# Mutating a minibinder against a PilZ domain-containing protein

An aspartate, flanked by a leucine and an isoleucine, marks a surface loop of our target, a PilZ domain-containing protein from Bacillaceae. Facing it is a helical minibinder of 66 residues. The structures here are modelled, and every effect on binding is a prediction rather than a measurement.

Target sequence: MKYKRNEPFRYEFGMPVRVNFYISRINGKTTASSEGEGRVLDISPSGLRMQTSLDIPSNQDVELTMHMTIGSREIALIGNIIWQKKVFPSFQYGVEMISDAFEDQIIYALKEFQKQHRSNNGNDK

Starting binder: QRRRRLVELRLKRLIESFELPDDHAEILRDFFERNVRDSDDEDSERQLFILAALFAGVDYEEIAAQ

Mutations always refer to the binder. Each variant is built on the current lead, the best design so far, and compared with it.

## Phe55Tyr

True or false: the Phe55Tyr variant is predicted to outperform the starting design in binding the target.

Result: False, it is predicted to underperform. In the starting design, Phe55 of helix 3 rests against the target's Thr31 and Ser33. With tyrosine, no reliable bound arrangement emerges. Perhaps the added hydroxyl lacks room or a hydrogen-bonding partner.

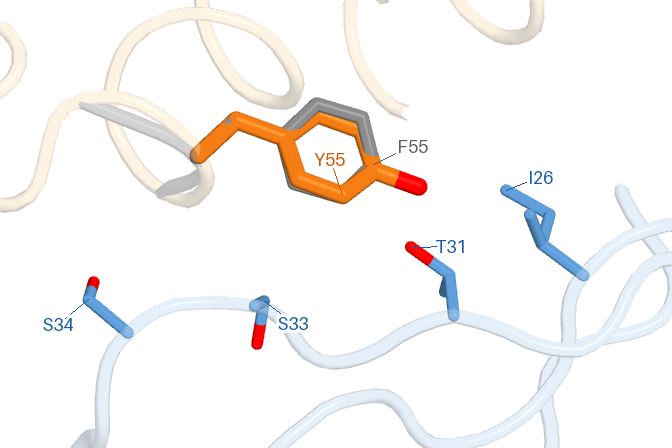
Phe55Tyr overlaid on the earlier pose near target Ile26, Thr31, Ser33 and Ser34, with the old side chain gray, the new one orange and target residues blue. The close-ups each come from a single predicted structure, whose polar contacts are dashed; a bond that most other predictions lack is treated as absent in the text.

## Asp23Lys/Arg46Ser

Would you expect Asp23Lys/Arg46Ser to loosen this binder's hold on the target?

Result: Yes, the modelled hold loosens. Asp23 in helix 2 only grazes the target's Thr31, but Arg46 in helix 3 forms a salt bridge with the target's Asp55. Serine cannot supply that charge, a plausible cause, though the variant's placement is uncertain and neither mutation is tested alone.

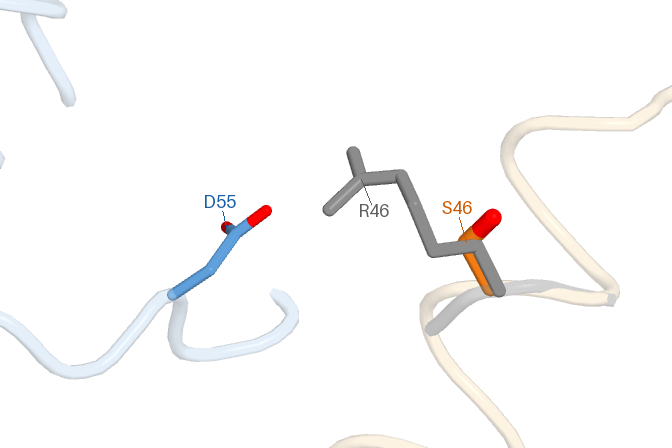
Arg46Ser overlaid on the earlier pose beside target Asp55.

## Asp30Glu/Tyr60Ala

Is predicted binding impaired by Asp30Glu/Tyr60Ala?

Result: Not at all; it is predicted to be enhanced. Asp30 in helix 2 hardly reaches the target's Lys29, whereas glutamate, one carbon longer, forms a salt bridge with it. In helix 4, Tyr60 has no lasting target contact, and alanine just brushes the target's Leu54. The bridge is an attractive explanation, but credit belongs to the pair, which carries forward in the current lead.

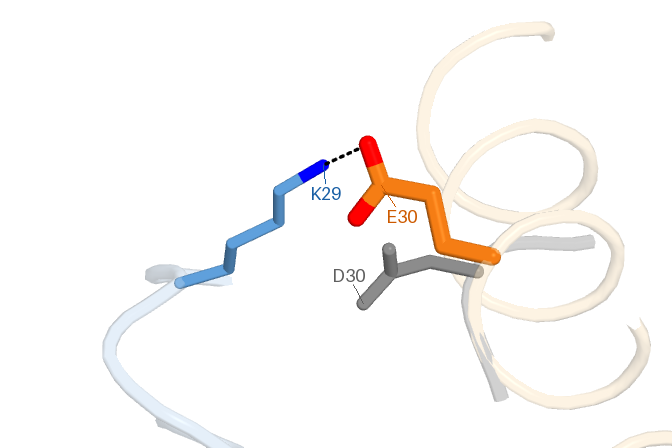
Asp30Glu beside target Lys29.

## Ile50Thr

Does Ile50Thr reduce the binder's predicted affinity for the target?

Result: No, computed affinity seems to increase greatly. Ile50 in helix 3 lies against the target's Asp55. Threonine keeps that contact, hydrogen-bonds to the same residue's backbone and also packs against the target's Leu54. Branched like isoleucine but carrying a hydroxyl, it appears suited to a spot where an exposed backbone adjoins a nonpolar side chain.

Nearby, the binder's Arg46 now leans on target Asp55 and the binder's Leu54 meets target Ile23, while the binder's Phe55 loses touch with target Thr31. This variant becomes the current lead.

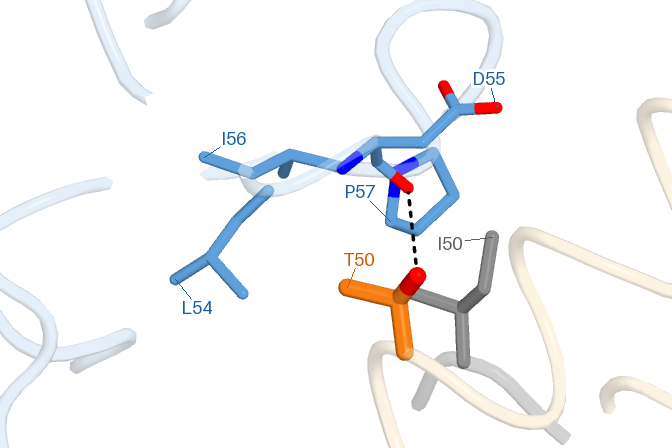
Ile50Thr with target Leu54, Asp55, Ile56 and Pro57.

## Asp23Gly/Phe31Tyr

Should Asp23Gly/Phe31Tyr be considered a predicted gain-of-binding variant?

Result: No, it is predicted to lose binding. Both mutations lie in helix 2. Tyr31 sits against the target's Pro57 and Gln60 just as phenylalanine does, and Gly23 gives up only a faint contact with target Thr31. The binder's Arg46 also stops packing against target Asp55. These small shifts leave the loss partly unexplained; glycine may destabilize the helix.

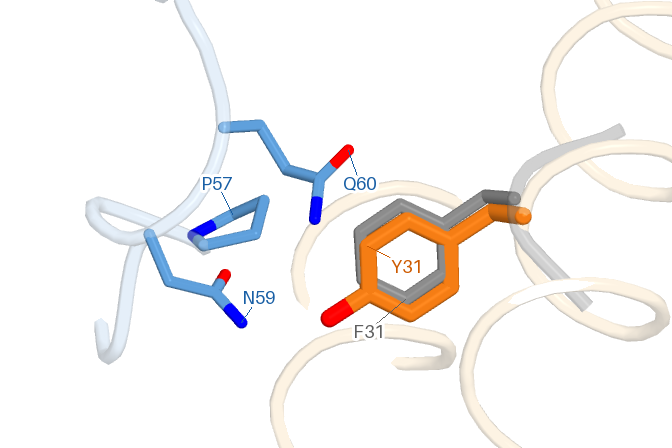
Phe31Tyr with target Pro57, Asn59 and Gln60.

## Asn35Leu/Gln47His/Thr50Tyr/Leu54Thr

Could you tell me whether Asn35Leu/Gln47His/Thr50Tyr/Leu54Thr improves this binder's predicted affinity?

Result: No, predicted affinity drops sharply. In the current lead, the binder's Asn35 in helix 2 hydrogen-bonds to target Gln60, while Gln47 and Thr50 in helix 3 hydrogen-bond to target Asp55. Further along that helix, the binder's Leu54 touches target Ile23 and hydrogen-bonds through its backbone to target Ser34.

The variant has no dependable pose. Leucine at 35 cannot make a side-chain hydrogen bond, and tyrosine may be too bulky at 50, but the blame cannot be apportioned.

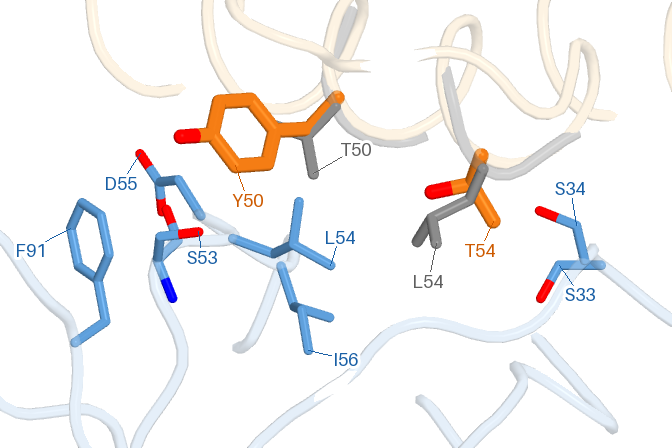
Leu54Thr and Thr50Tyr overlaid on the earlier pose near target Ser34, Leu54, Asp55 and Ile56.

## Leu14Ile/Phe18Tyr/Arg37Ala/Asp59Pro

True or false: Leu14Ile/Phe18Tyr/Arg37Ala/Asp59Pro would be expected to outperform the current lead.

Result: True, it is predicted to bind better. Positions 14 and 18 lie in helix 1, and 37 and 59 in loops. None has a consistent target contact before or after, so contacts do not explain the gain. An effect on the binder's own fold is possible, such as proline stiffening a loop. All four mutations join the current lead.

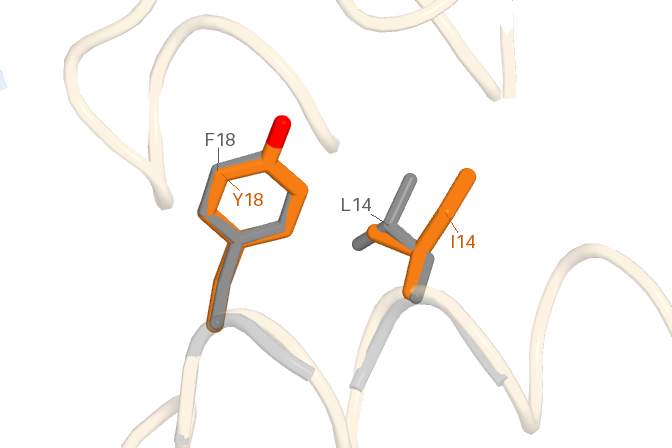
Leu14Ile and Phe18Tyr, with no target residue near enough to draw.

## Arg13Ala/Thr50Ser/Ala60Tyr/Ile63Arg

Would you expect Arg13Ala/Thr50Ser/Ala60Tyr/Ile63Arg to loosen the binder's hold?

Result: Yes, the predicted hold loosens considerably. Ser50 keeps its packing and backbone hydrogen bond with target Asp55 but, lacking threonine's methyl group, no longer meets target Leu54. The restored Tyr60 grazes target Asp55 instead of Leu54, and positions 13 and 63 stay clear of the target. The binder's Asp23 even gains a hydrogen bond to target Thr31. The methyl may therefore matter alongside the hydroxyl, though the other mutations cloud that inference.

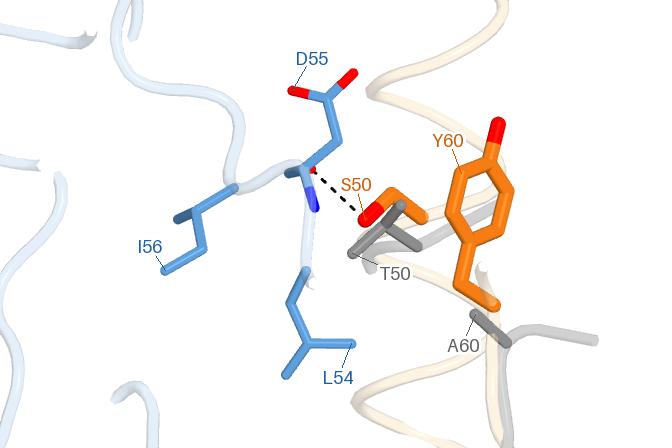
Thr50Ser and Ala60Tyr with target Leu54, Asp55 and Ile56.

## Glu26Met/Arg46Asn/Leu54Ile/Phe55Tyr

Is modelled binding impaired by Glu26Met/Arg46Asn/Leu54Ile/Phe55Tyr?

Result: Yes, it is predicted to be severely impaired. In the current lead, the binder's Glu26 in helix 2 pairs with target Lys29, and Arg46 pairs with target Asp55 despite the like charge of target Lys86 nearby. Neutral replacements cannot form these salt bridges. The variant also alters the side chains facing target Ile23 and Ser33, including the tyrosine that fared poorly alone. It finds no convincing placement, and any of these mutations could contribute.

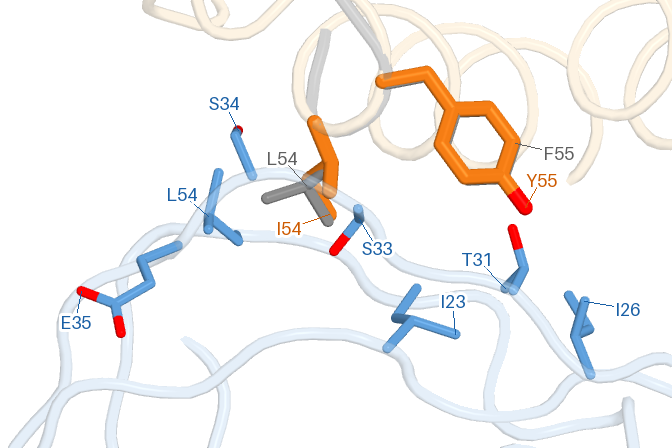
Leu54Ile and Phe55Tyr overlaid on the earlier pose near target Ile23, Ile26, Ser33 and Ser34.

## Ser17Asp/Thr50Ser/Leu54Phe/Glu61Arg

Does Ser17Asp/Thr50Ser/Leu54Phe/Glu61Arg reduce the computed affinity?

Result: Yes, computed affinity seems to fall steeply. The binder's Ser17 in helix 1 and Glu61 in helix 4 have no regular target contacts, so suspicion falls on helix 3. Serine again removes the methyl at 50, and a ring at 54 might crowd target Ile23 or displace the backbone from target Ser34. Without a trustworthy pose, both ideas remain conjecture.

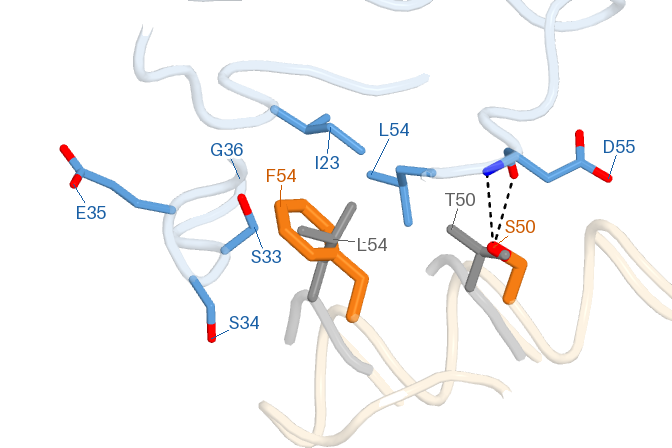
Leu54Phe and Thr50Ser with target Ile23, Ser34, Leu54 and Asp55.

## Arg46Pro/Phe55Tyr

Should Arg46Pro/Phe55Tyr count as a predicted gain-of-binding variant?

Result: No, it is predicted to lose a great deal of binding. Proline removes the charge that pairs with target Asp55 and, having no backbone NH, tends to disrupt a helix. Tyrosine again replaces the phenylalanine resting on target Ser33. Both may help explain why the complex cannot be modelled with confidence.

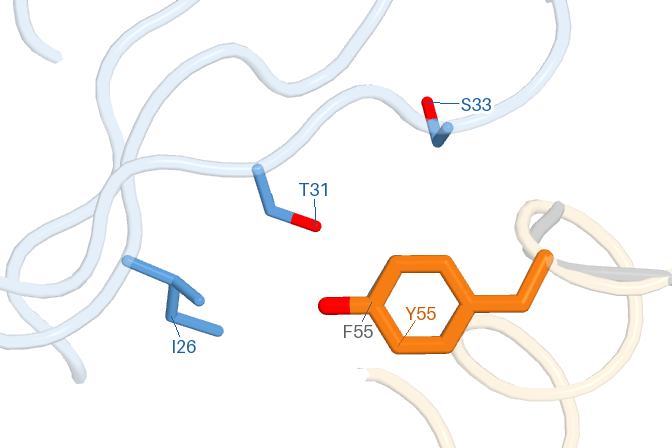
Phe55Tyr overlaid on the earlier pose near target Ile26, Thr31 and Ser33.

## Glu30Leu/Leu54Ile

Can you say whether Glu30Leu/Leu54Ile improves predicted affinity?

Result: No, predicted affinity drops substantially. Leucine at 30 cannot keep the salt bridge with target Lys29. Isoleucine at 54 is as large as leucine but branches closer to the backbone, which might disturb the fit against target Ile23 and Ser34. The bound geometry is unresolved, and the two effects cannot be separated.

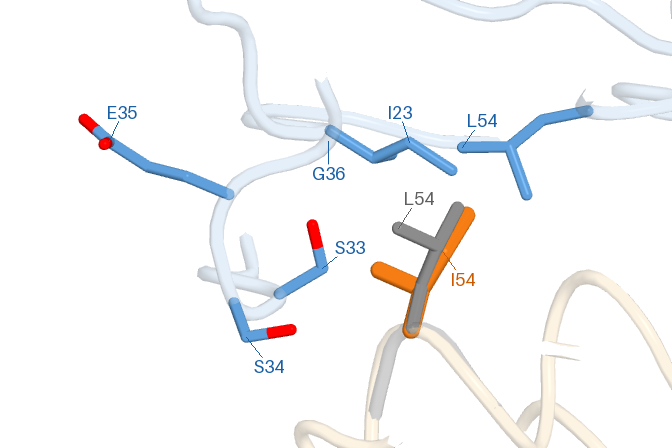
Leu54Ile overlaid on the earlier pose near target Ile23, Ser33, Ser34 and Leu54.

## Glu33Asp

True or false: Glu33Asp is predicted to outperform the current lead.

Result: False, the two would roughly tie in predicted binding. Position 33 lies in helix 2, but neither acid engages the target consistently. Shortening the side chain while keeping its charge apparently matters little here, and the current lead keeps glutamate.

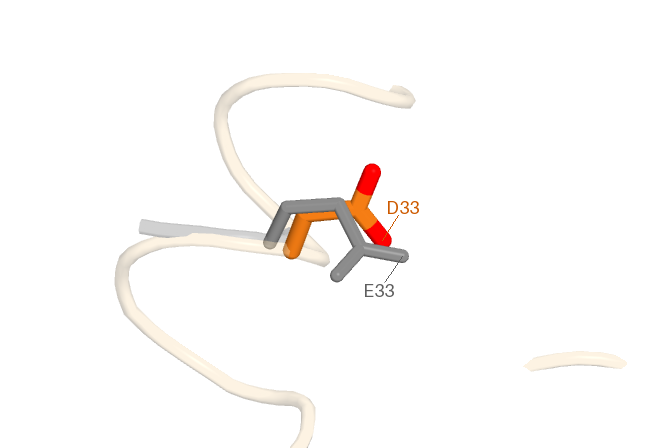
Glu33Asp, with no target residue in drawing range.

## Arg10Lys

Would you expect Arg10Lys to loosen the binder's hold?

Result: No, the modelled hold is essentially unchanged. This swap in helix 1 preserves a positive charge, and neither side chain makes a sustained target contact, which probably explains the indifference. Arginine stays.

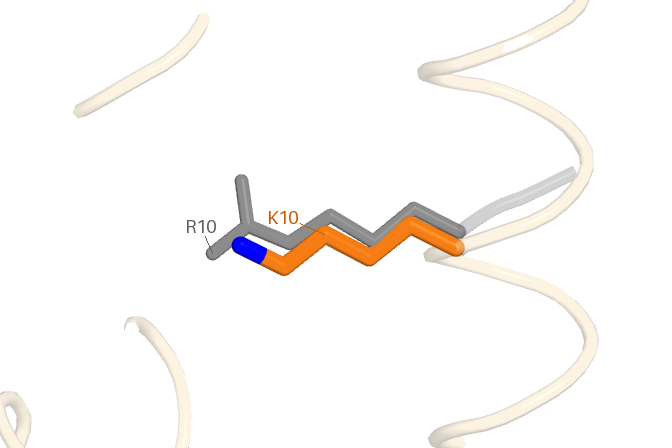
Arg10Lys, with no target residue close enough to show.

## Gln47Leu/Phe55Tyr

Is predicted binding impaired by Gln47Leu/Phe55Tyr?

Result: Yes, the predicted impairment is large. The binder's Gln47 hydrogen-bonds to target Asp55 and packs against it and Pro57. Leucine could offer packing but no side-chain hydrogen bond. However, the variant has no credible pose and again carries tyrosine opposite target Ser33, so the cost of Gln47Leu itself is unknown.

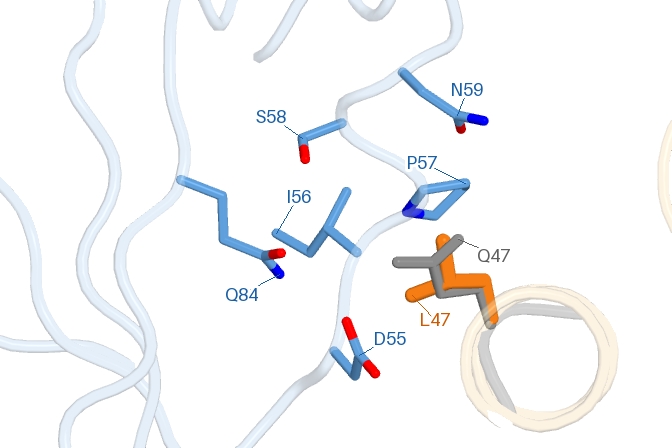
Gln47Leu overlaid on the earlier pose near target Asp55, Ile56, Pro57 and Asn59.

## Glu26Lys/Leu54Phe

Does Glu26Lys/Leu54Phe reduce the binder's predicted affinity?

Result: Yes, predicted affinity seems to decrease dramatically. Lysine at 26 puts a positive charge where glutamate pairs with target Lys29, likely turning attraction into repulsion. Phenylalanine again adds bulk where the binder's Leu54 meets target Ile23 and Ser34. No well-defined pose emerges, and either mutation could be responsible.

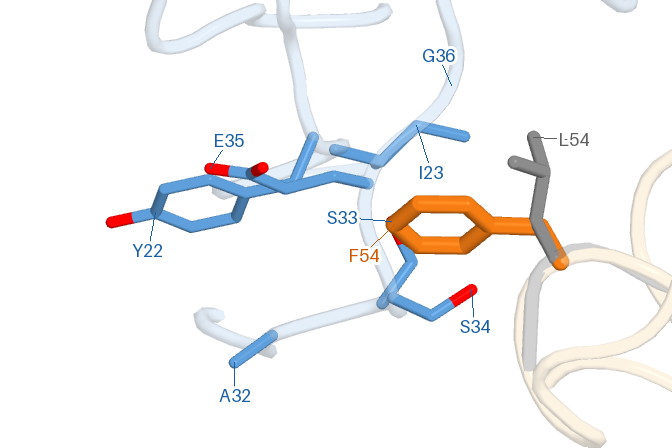
Leu54Phe overlaid on the earlier pose near target Ile23, Ala32, Ser33 and Ser34.

## What this target wants from a binder

The best design overall carries Leu14Ile/Phe18Tyr/Asp30Glu/Arg37Ala/Ile50Thr/Asp59Pro/Tyr60Ala. Its interface is modelled with confidence, and it is predicted to bind far better than the starting design.

Final binder: QRRRRLVELRLKRIIESYELPDDHAEILREFFERNVADSDDEDSERQLFTLAALFAGVPAEEIAAQ

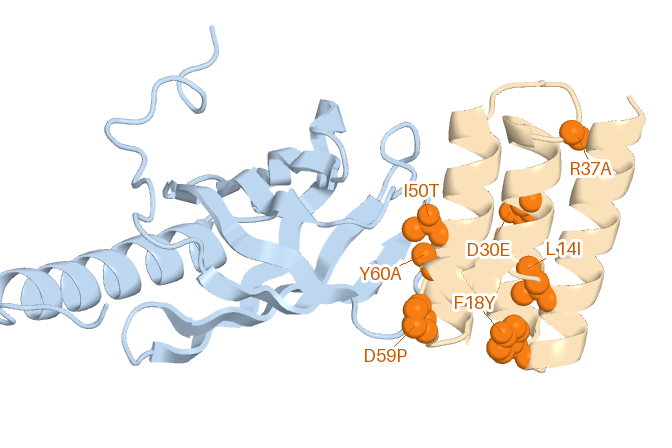
The whole final complex, with the target pale blue, the binder pale orange and side chains that differ from the start as orange spheres.

The predictions favor a binder whose helix 3 surrounds the target's Asp55 with polar partners: a positive Arg46, a hydrogen-bonding Gln47 and a small, branched Thr50. Threonine has the clearest support, since it brings a large predicted gain alone, bonding to the target backbone while packing against target Leu54. The same helix presents Asp43 to target Lys86 and the nonpolar Leu51, Leu54 and Phe55 to target Ile26, Ile23 and Ser33, respectively. The backbone at binder position 54 hydrogen-bonds to target Ser34.

On helix 2, the models favor glutamates at 26 and 30 to pair with target Lys29. The binder's Ile27 and Phe31 supply packing, while His24 hydrogen-bonds to target Thr31 and Ala32, and Asn35 to target Gln60. Several interface residues, namely the binder's His24, Ile27, Asp43 and Leu51, are never varied.

The predictions argue against tyrosine at binder position 55, which is unfavorable even alone. They also discourage removing the charges at 26, 30 or 46, or replacing Gln47, Thr50 or Leu54, although that evidence comes from combined mutations. Conservative swaps at 10 and 33, outside the interface, appear to make little difference.